Q: A phenylalanine sits among the strands of this target, a DUF6916 domain-containing protein from Burkholderiales, and a 78-residue minibinder is modelled against it. What do the sequences look like?

The target: MSEAGPFTLARFEPLVGSRFMLWLDDETGLPAQLVEARAAPGSRPGFSLTFEGPPEPALPQHIYRLQHPQLDALDLFLVPVARSAAGLHYEAVFG

The starting binder: SSEERFFRLLERTIDIFFEKVEEFKRSGESEEEEEKALKMFLRALRALWLQFGGPISEEEFEELLEELKEEFERRVSQ

Computed backbone of the complex, before any changes:
Amino acid sequence: MSEAGPFTLARFEPLVGSRFMLWLDDETGLPAQLVEARAAPGSRPGFSLTFEGPPEPALPQHIYRLQHPQLDALDLFLVPVARSAAGLHYEAVFG
Amino acid sequence: SSEERFFRLLERTIDIFFEKVEEFKRSGESEEEEEKALKMFLRALRALWLQFGGPISEEEFEELLEELKEEFERRVSQ
């Protein structure tokens, strides 16, 4: 089993707490804070990232472009998984 | 399991897309907007497959994408 492409948990861990721009299309972006980066449970390879976006609009599971000053732009499949007091949570799973 | 989650997300993404295709037909969406939606859908499925580390073989995945493109074409031509 291999880790997902060029992305590793170590690349994202120092970015926890920082703000990404989450693009819905070429013109419409939402702020999204990376709130968690964690290894897959047990001995499984992989990791997950959790982003917190605004309480509205609620985004469906789909591919979205994420931008951060310290990374090349990346396309991630995100899944809505929860809501917190500050907004909606989306997960990117790398299995 | 990870594979079970992949297939659930895959099936849901497919369902959402084809519900949108039926909405396009009712609203008279342009052919250009439909093709754009198809391209984004296929990219979303590939991103999902890659993120899960290729849970089915690439050959099987590409066959699935072709079947979905054919289904799309059938629905928009009706």

A: That phenylalanine is the target's F77. The binder's first helix lies by the target's Q61 and V79, its second runs across I63 and V93, and both meet F77. All structures and binding effects here come from computation, not from laboratory measurement.

Q: What does G53W do, in the loop after the binder's second helix?

A: It is strongly disfavored by the calculation. Glycine makes no steady contact with the target, and with tryptophan the binder has no reliable placement. The loop may need glycine's flexibility or lack room for a large ring. The starting design remains the current lead.

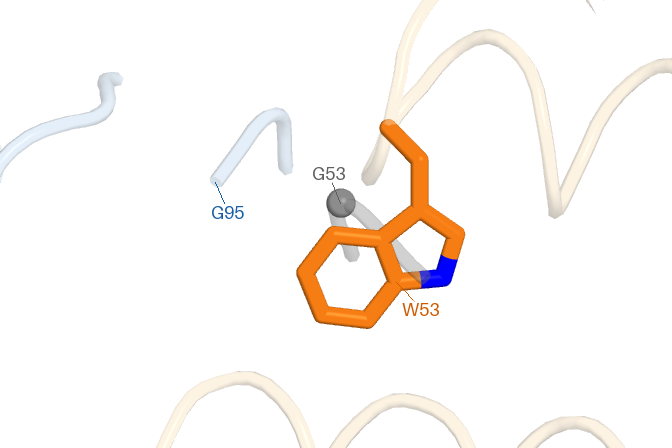
G53W near the target's G95, with the old side chain in gray, the new one in orange and target residues in blue. Each close-up shows one of several predicted models, with close polar atoms joined by dashes; the discussion ignores those that don't recur across predictions.

Q: And A47I, in the second helix?

A: This design is predicted to bind more tightly and becomes the current lead. Alanine rests on the target's I63 alone, while isoleucine also reaches L76. The binder's M40 and R43 now settle against I63 too. The larger nonpolar side chain probably fills space that alanine leaves open.

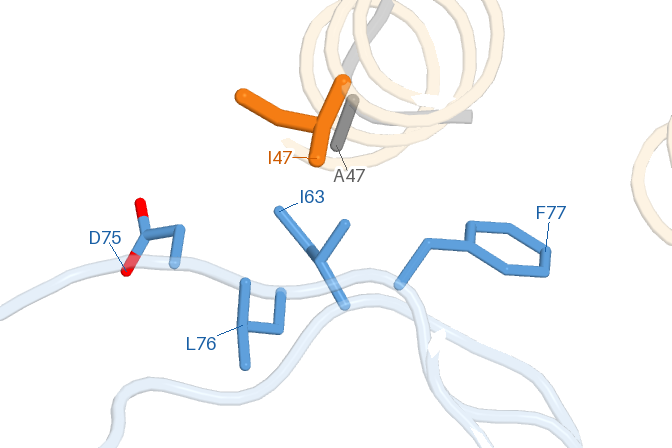
A47I with the target's I63, D75, L76 and F77.

Q: What about A44D, one turn earlier?

A: It comes out far behind in the prediction. Alanine lies against the target's I63, and with aspartate no convincing complex forms. Burying a charge against a hydrocarbon side chain is the likely cost.

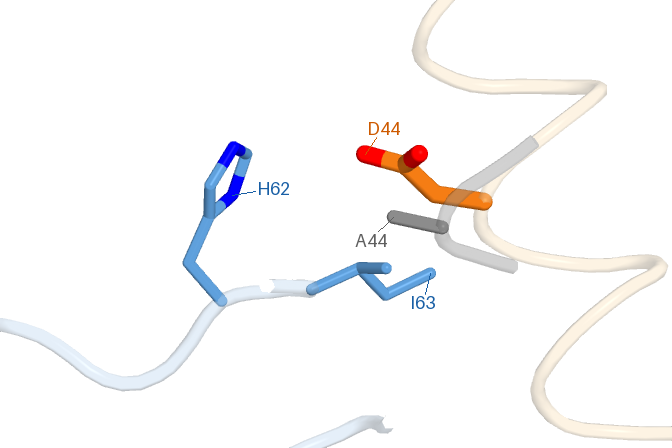
A44D beside the target's H62 and I63.

Q: How does F52L fare, at the end of that helix?

A: The calculation favors it by a wide margin, so the current lead now carries A47I and F52L. Both side chains pack against the target's V93, which leaves the gain unexplained by contacts. Leucine, smaller and more flexible than the ring, may simply fit better.

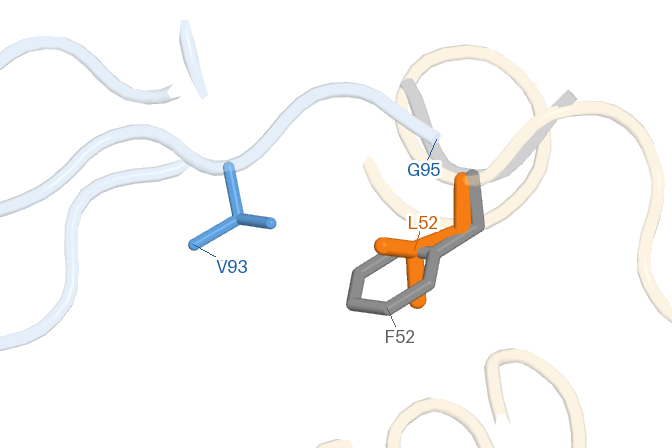
F52L with the target's V93 and G95.

Q: What happens with L48F, also in the second helix?

A: The design is far inferior by the score. Leucine presses on the target's F77, whereas phenylalanine leaves the binding position uncertain. Aromatic rings often pair well, but this spot may be shaped too closely around leucine.

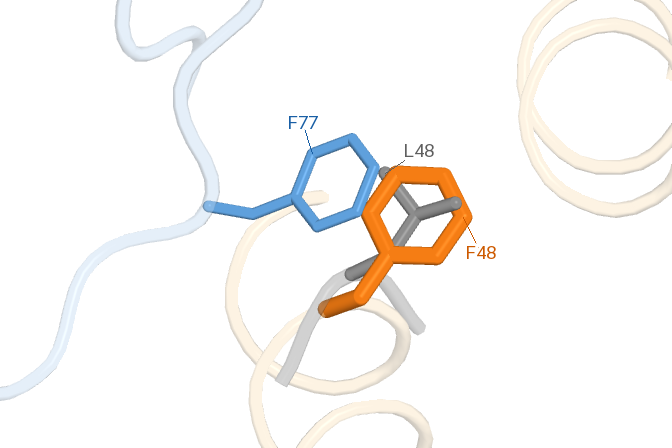
L48F facing the target's F77.

Q: In the first helix, what does L9R do?

A: The prediction is essentially unchanged, and leucine stays. Arginine keeps the backbone hydrogen bond to the target's Q61 and the packing on V79, adding contact with F77 and a salt bridge to E91. The cost of pulling charged groups from water and fixing a long side chain may cancel those additions.

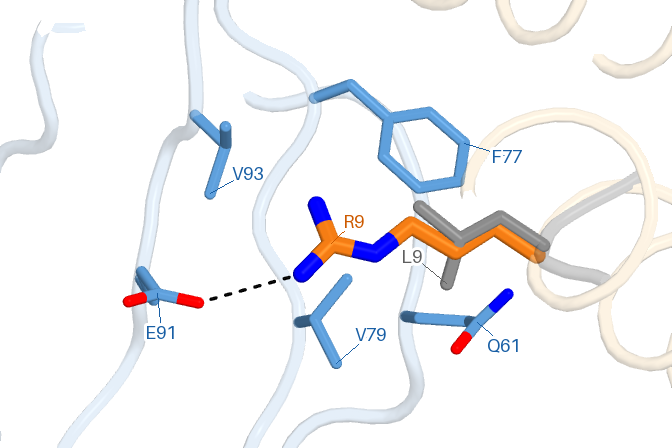
L9R among the target's Q61, F77, V79, E91 and V93.

Q: What comes of A44V?

A: It is predicted to bind more weakly. Valine touches the target's I63 and F77, as alanine does in the current lead, and the binder's L9 gains contact with F77. The contacts show no loss, but valine's branch may crowd the space, and it suits a helix less well than alanine.

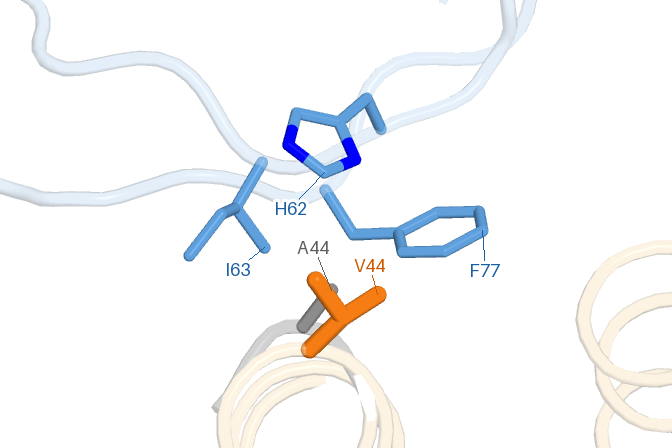
A44V with the target's H62, I63 and F77.

Q: And L48Q?

A: This replacement is heavily disfavored by the calculation. Leucine's packing on the target's F77 gives way to a complex that cannot be placed with confidence. Glutamine is similar in size, but its polar amide is probably a poor partner for the ring.

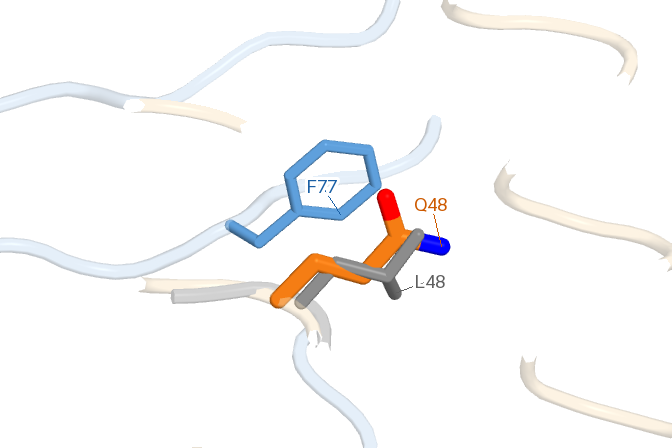
L48Q next to the target's F77.

Q: What about Q51V, near the end of the second helix?

A: It falls far behind in the prediction. Glutamine hydrogen-bonds to the backbone of the target's F77 and V93 and packs against F77 and F94, while its own backbone bonds to that of G95. Valine yields no dependable binding position, plausibly because it is short and its side chain cannot form hydrogen bonds.

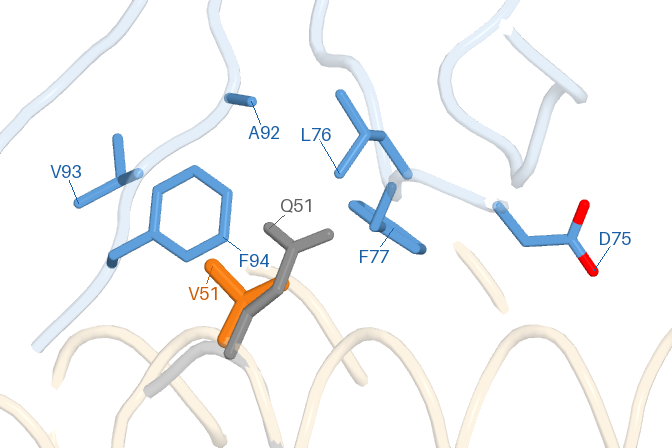
Q51V laid onto the earlier design's pose, with the target's D75, L76, F77, A92, V93 and F94.

Q: How does T13A do, in the first helix?

A: It comes out level, and the current lead stands. Threonine hydrogen-bonds to the target's Q61, which alanine only grazes. That bond therefore seems dispensable, or alanine's liking for helices makes up for it.

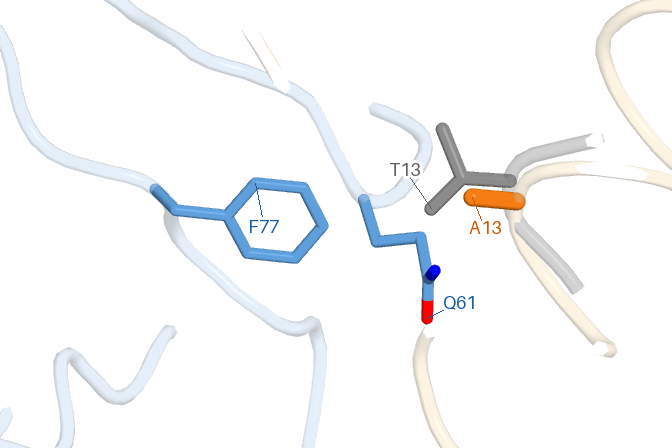
T13A near the target's Q61 and F77.

Q: And T13S?

A: Serine is superior by the score, and it joins A47I and F52L in the current lead. It makes a hydrogen bond to the target's Q61 just as threonine does, so the contacts do not explain the difference. Perhaps shedding threonine's branch eases the fit while keeping the bond.

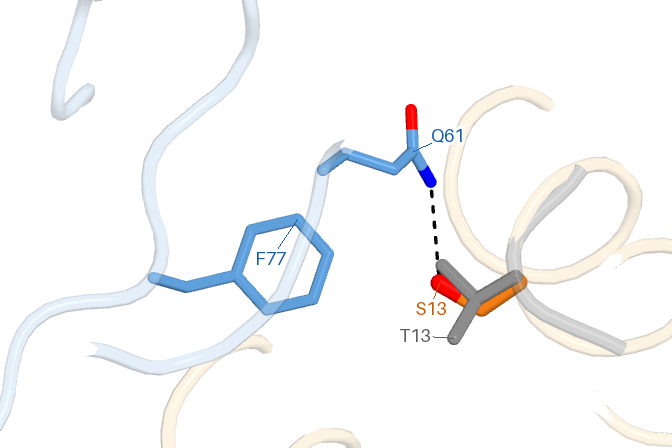
T13S near the target's Q61 and F77.

Q: What does L48I do?

A: Predicted binding is much weaker. Leucine sits on the target's F77, but its isomer gives no trustworthy arrangement of the two proteins. Isoleucine is just as nonpolar and branches closer to the backbone, which suggests that shape matters here.

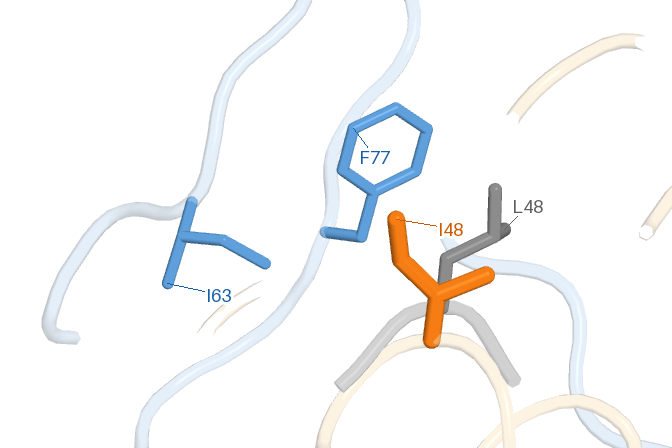
L48I with the target's I63 and F77.

Q: What about I47V?

A: The calculation finds little to choose between them, so isoleucine is kept. Valine retains the contacts with the target's I63 and L76 and also touches F77. Either branched, nonpolar side chain appears to cover this patch adequately.

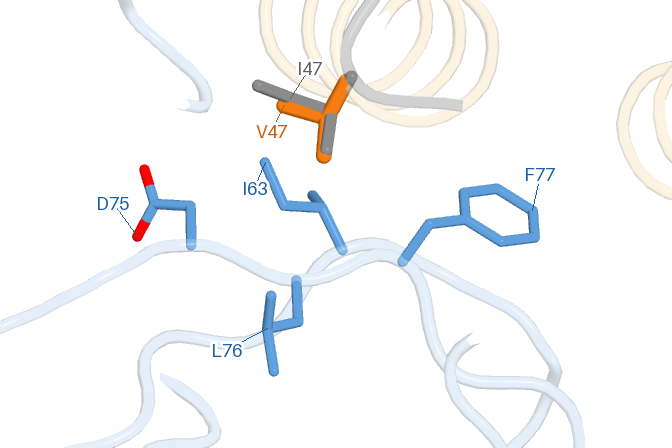
I47V with the target's I63, D75, L76 and F77.

Q: How does L48F fare now that the current lead has S13?

A: It is again far inferior by the score. This time phenylalanine does pack on the target's F77, as leucine does, but the binder's M40 and R43 lose contact with I63, and its A44 loses F77. The bulky ring seems to lever the helix away from the target.

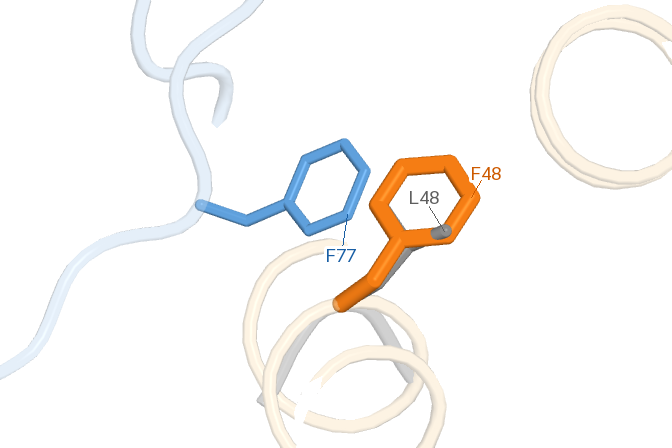
L48F against the target's F77.

Q: What happens with Q51M?

A: The calculation disfavors it sharply. Methionine packs against the target's L76, F77, A92 and F94, and the backbone bond with G95 survives. Gone are glutamine's hydrogen bonds to the backbone of F77 and V93, and the extra nonpolar contact apparently cannot replace them.

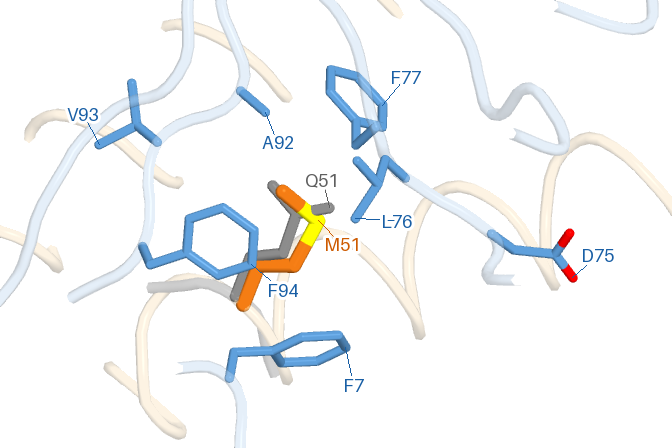
Q51M among the target's F7, D75, L76, F77, A92, V93 and F94.

Q: And I16L, in the first helix?

A: It makes no real difference to the prediction and is not carried forward. Both side chains only brush the target's Q61, so this position probably lies too near the rim for the swap to matter.

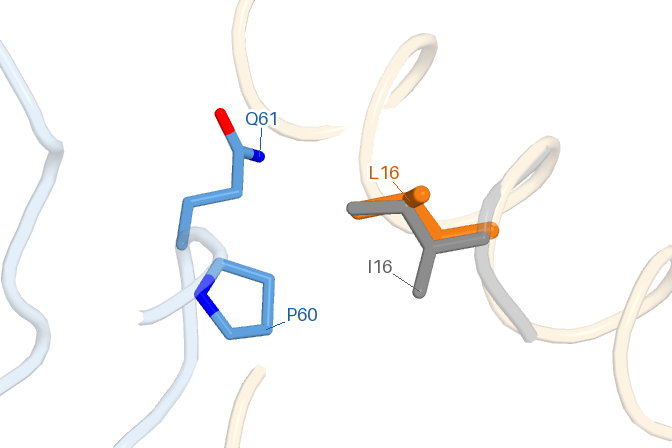
I16L near the target's P60 and Q61.

Q: What does A44L do?

A: The design is predicted to bind far more weakly. Leucine adds the target's H62 to alanine's contacts with I63 and F77, and the binder's L9 gains F77, but its I47 comes off L76. Together with valine and aspartate, this suggests room for only a small side chain.

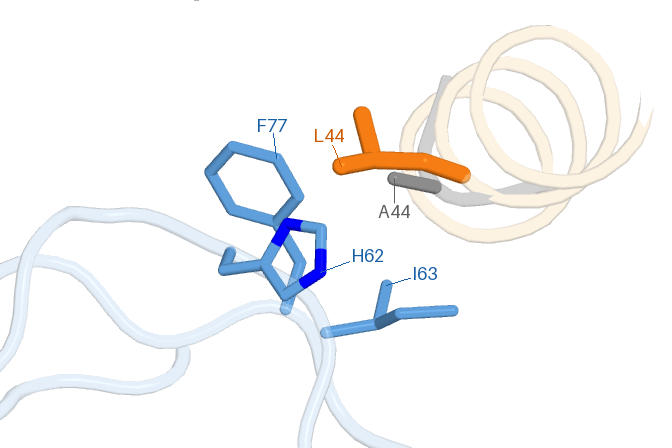
A44L with the target's H62, I63 and F77.

Q: What about Q51E?

A: It ends up far behind in the prediction, with no well-defined complex in place of glutamine's bonds to the target's F77 and V93. Glutamate has nearly the same shape, but it is charged and cannot donate a hydrogen bond to a backbone carbonyl. As with valine and methionine, the missing amide is the likely cause.

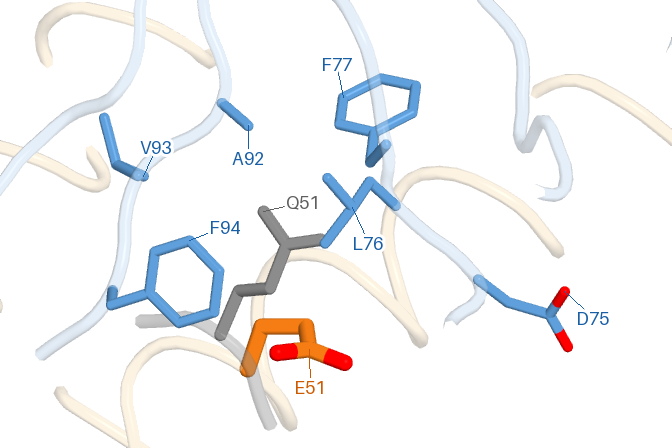
Q51E with the target's D75, L76, F77, A92, V93 and F94.

Q: Which design is best overall?

A: The one carrying T13S, A47I and F52L. It is predicted to bind far more tightly than the starting design, and its interface is modelled with confidence.

Its sequence: SSEERFFRLLERSIDIFFEKVEEFKRSGESEEEEEKALKMFLRALRILWLQLGGPISEEEFEELLEELKEEFERRVSQ

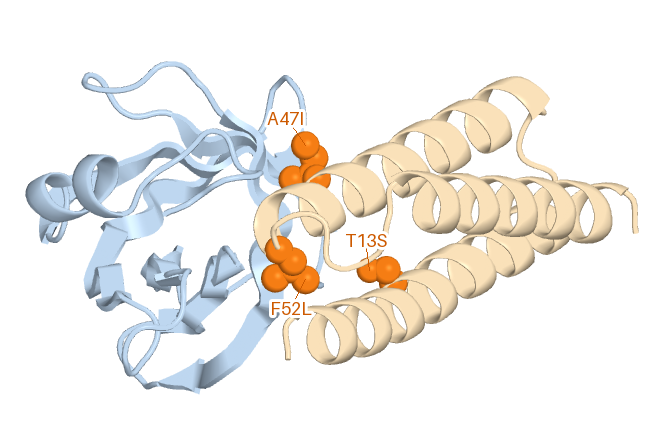
The whole final complex, with the target in pale blue, the binder in pale orange and the side chains that differ from the start as orange spheres.

Q: What does this target want from a binder?

A: The predictions favor a closely fitted helix over the target's I63, L76, F77 and V93, held by one polar anchor. That anchor is the binder's Q51, which hydrogen-bonds to the target's backbone. Around it they favor leucine at binder position 48 against F77, a small alanine at 44, isoleucine or valine at 47, and leucine over phenylalanine at 52. In the first helix, serine does best at 13 beside the target's Q61, while 9 and 16 tolerate the replacements tried.

They disfavor bulk or charge at 44, aromatic, polar or differently branched side chains at 48, loss of the amide at 51, and tryptophan in place of the loop's G53. Added contacts alone do not promise tighter predicted binding, especially when they cost the anchor's hydrogen bonds or a neighbor's packing.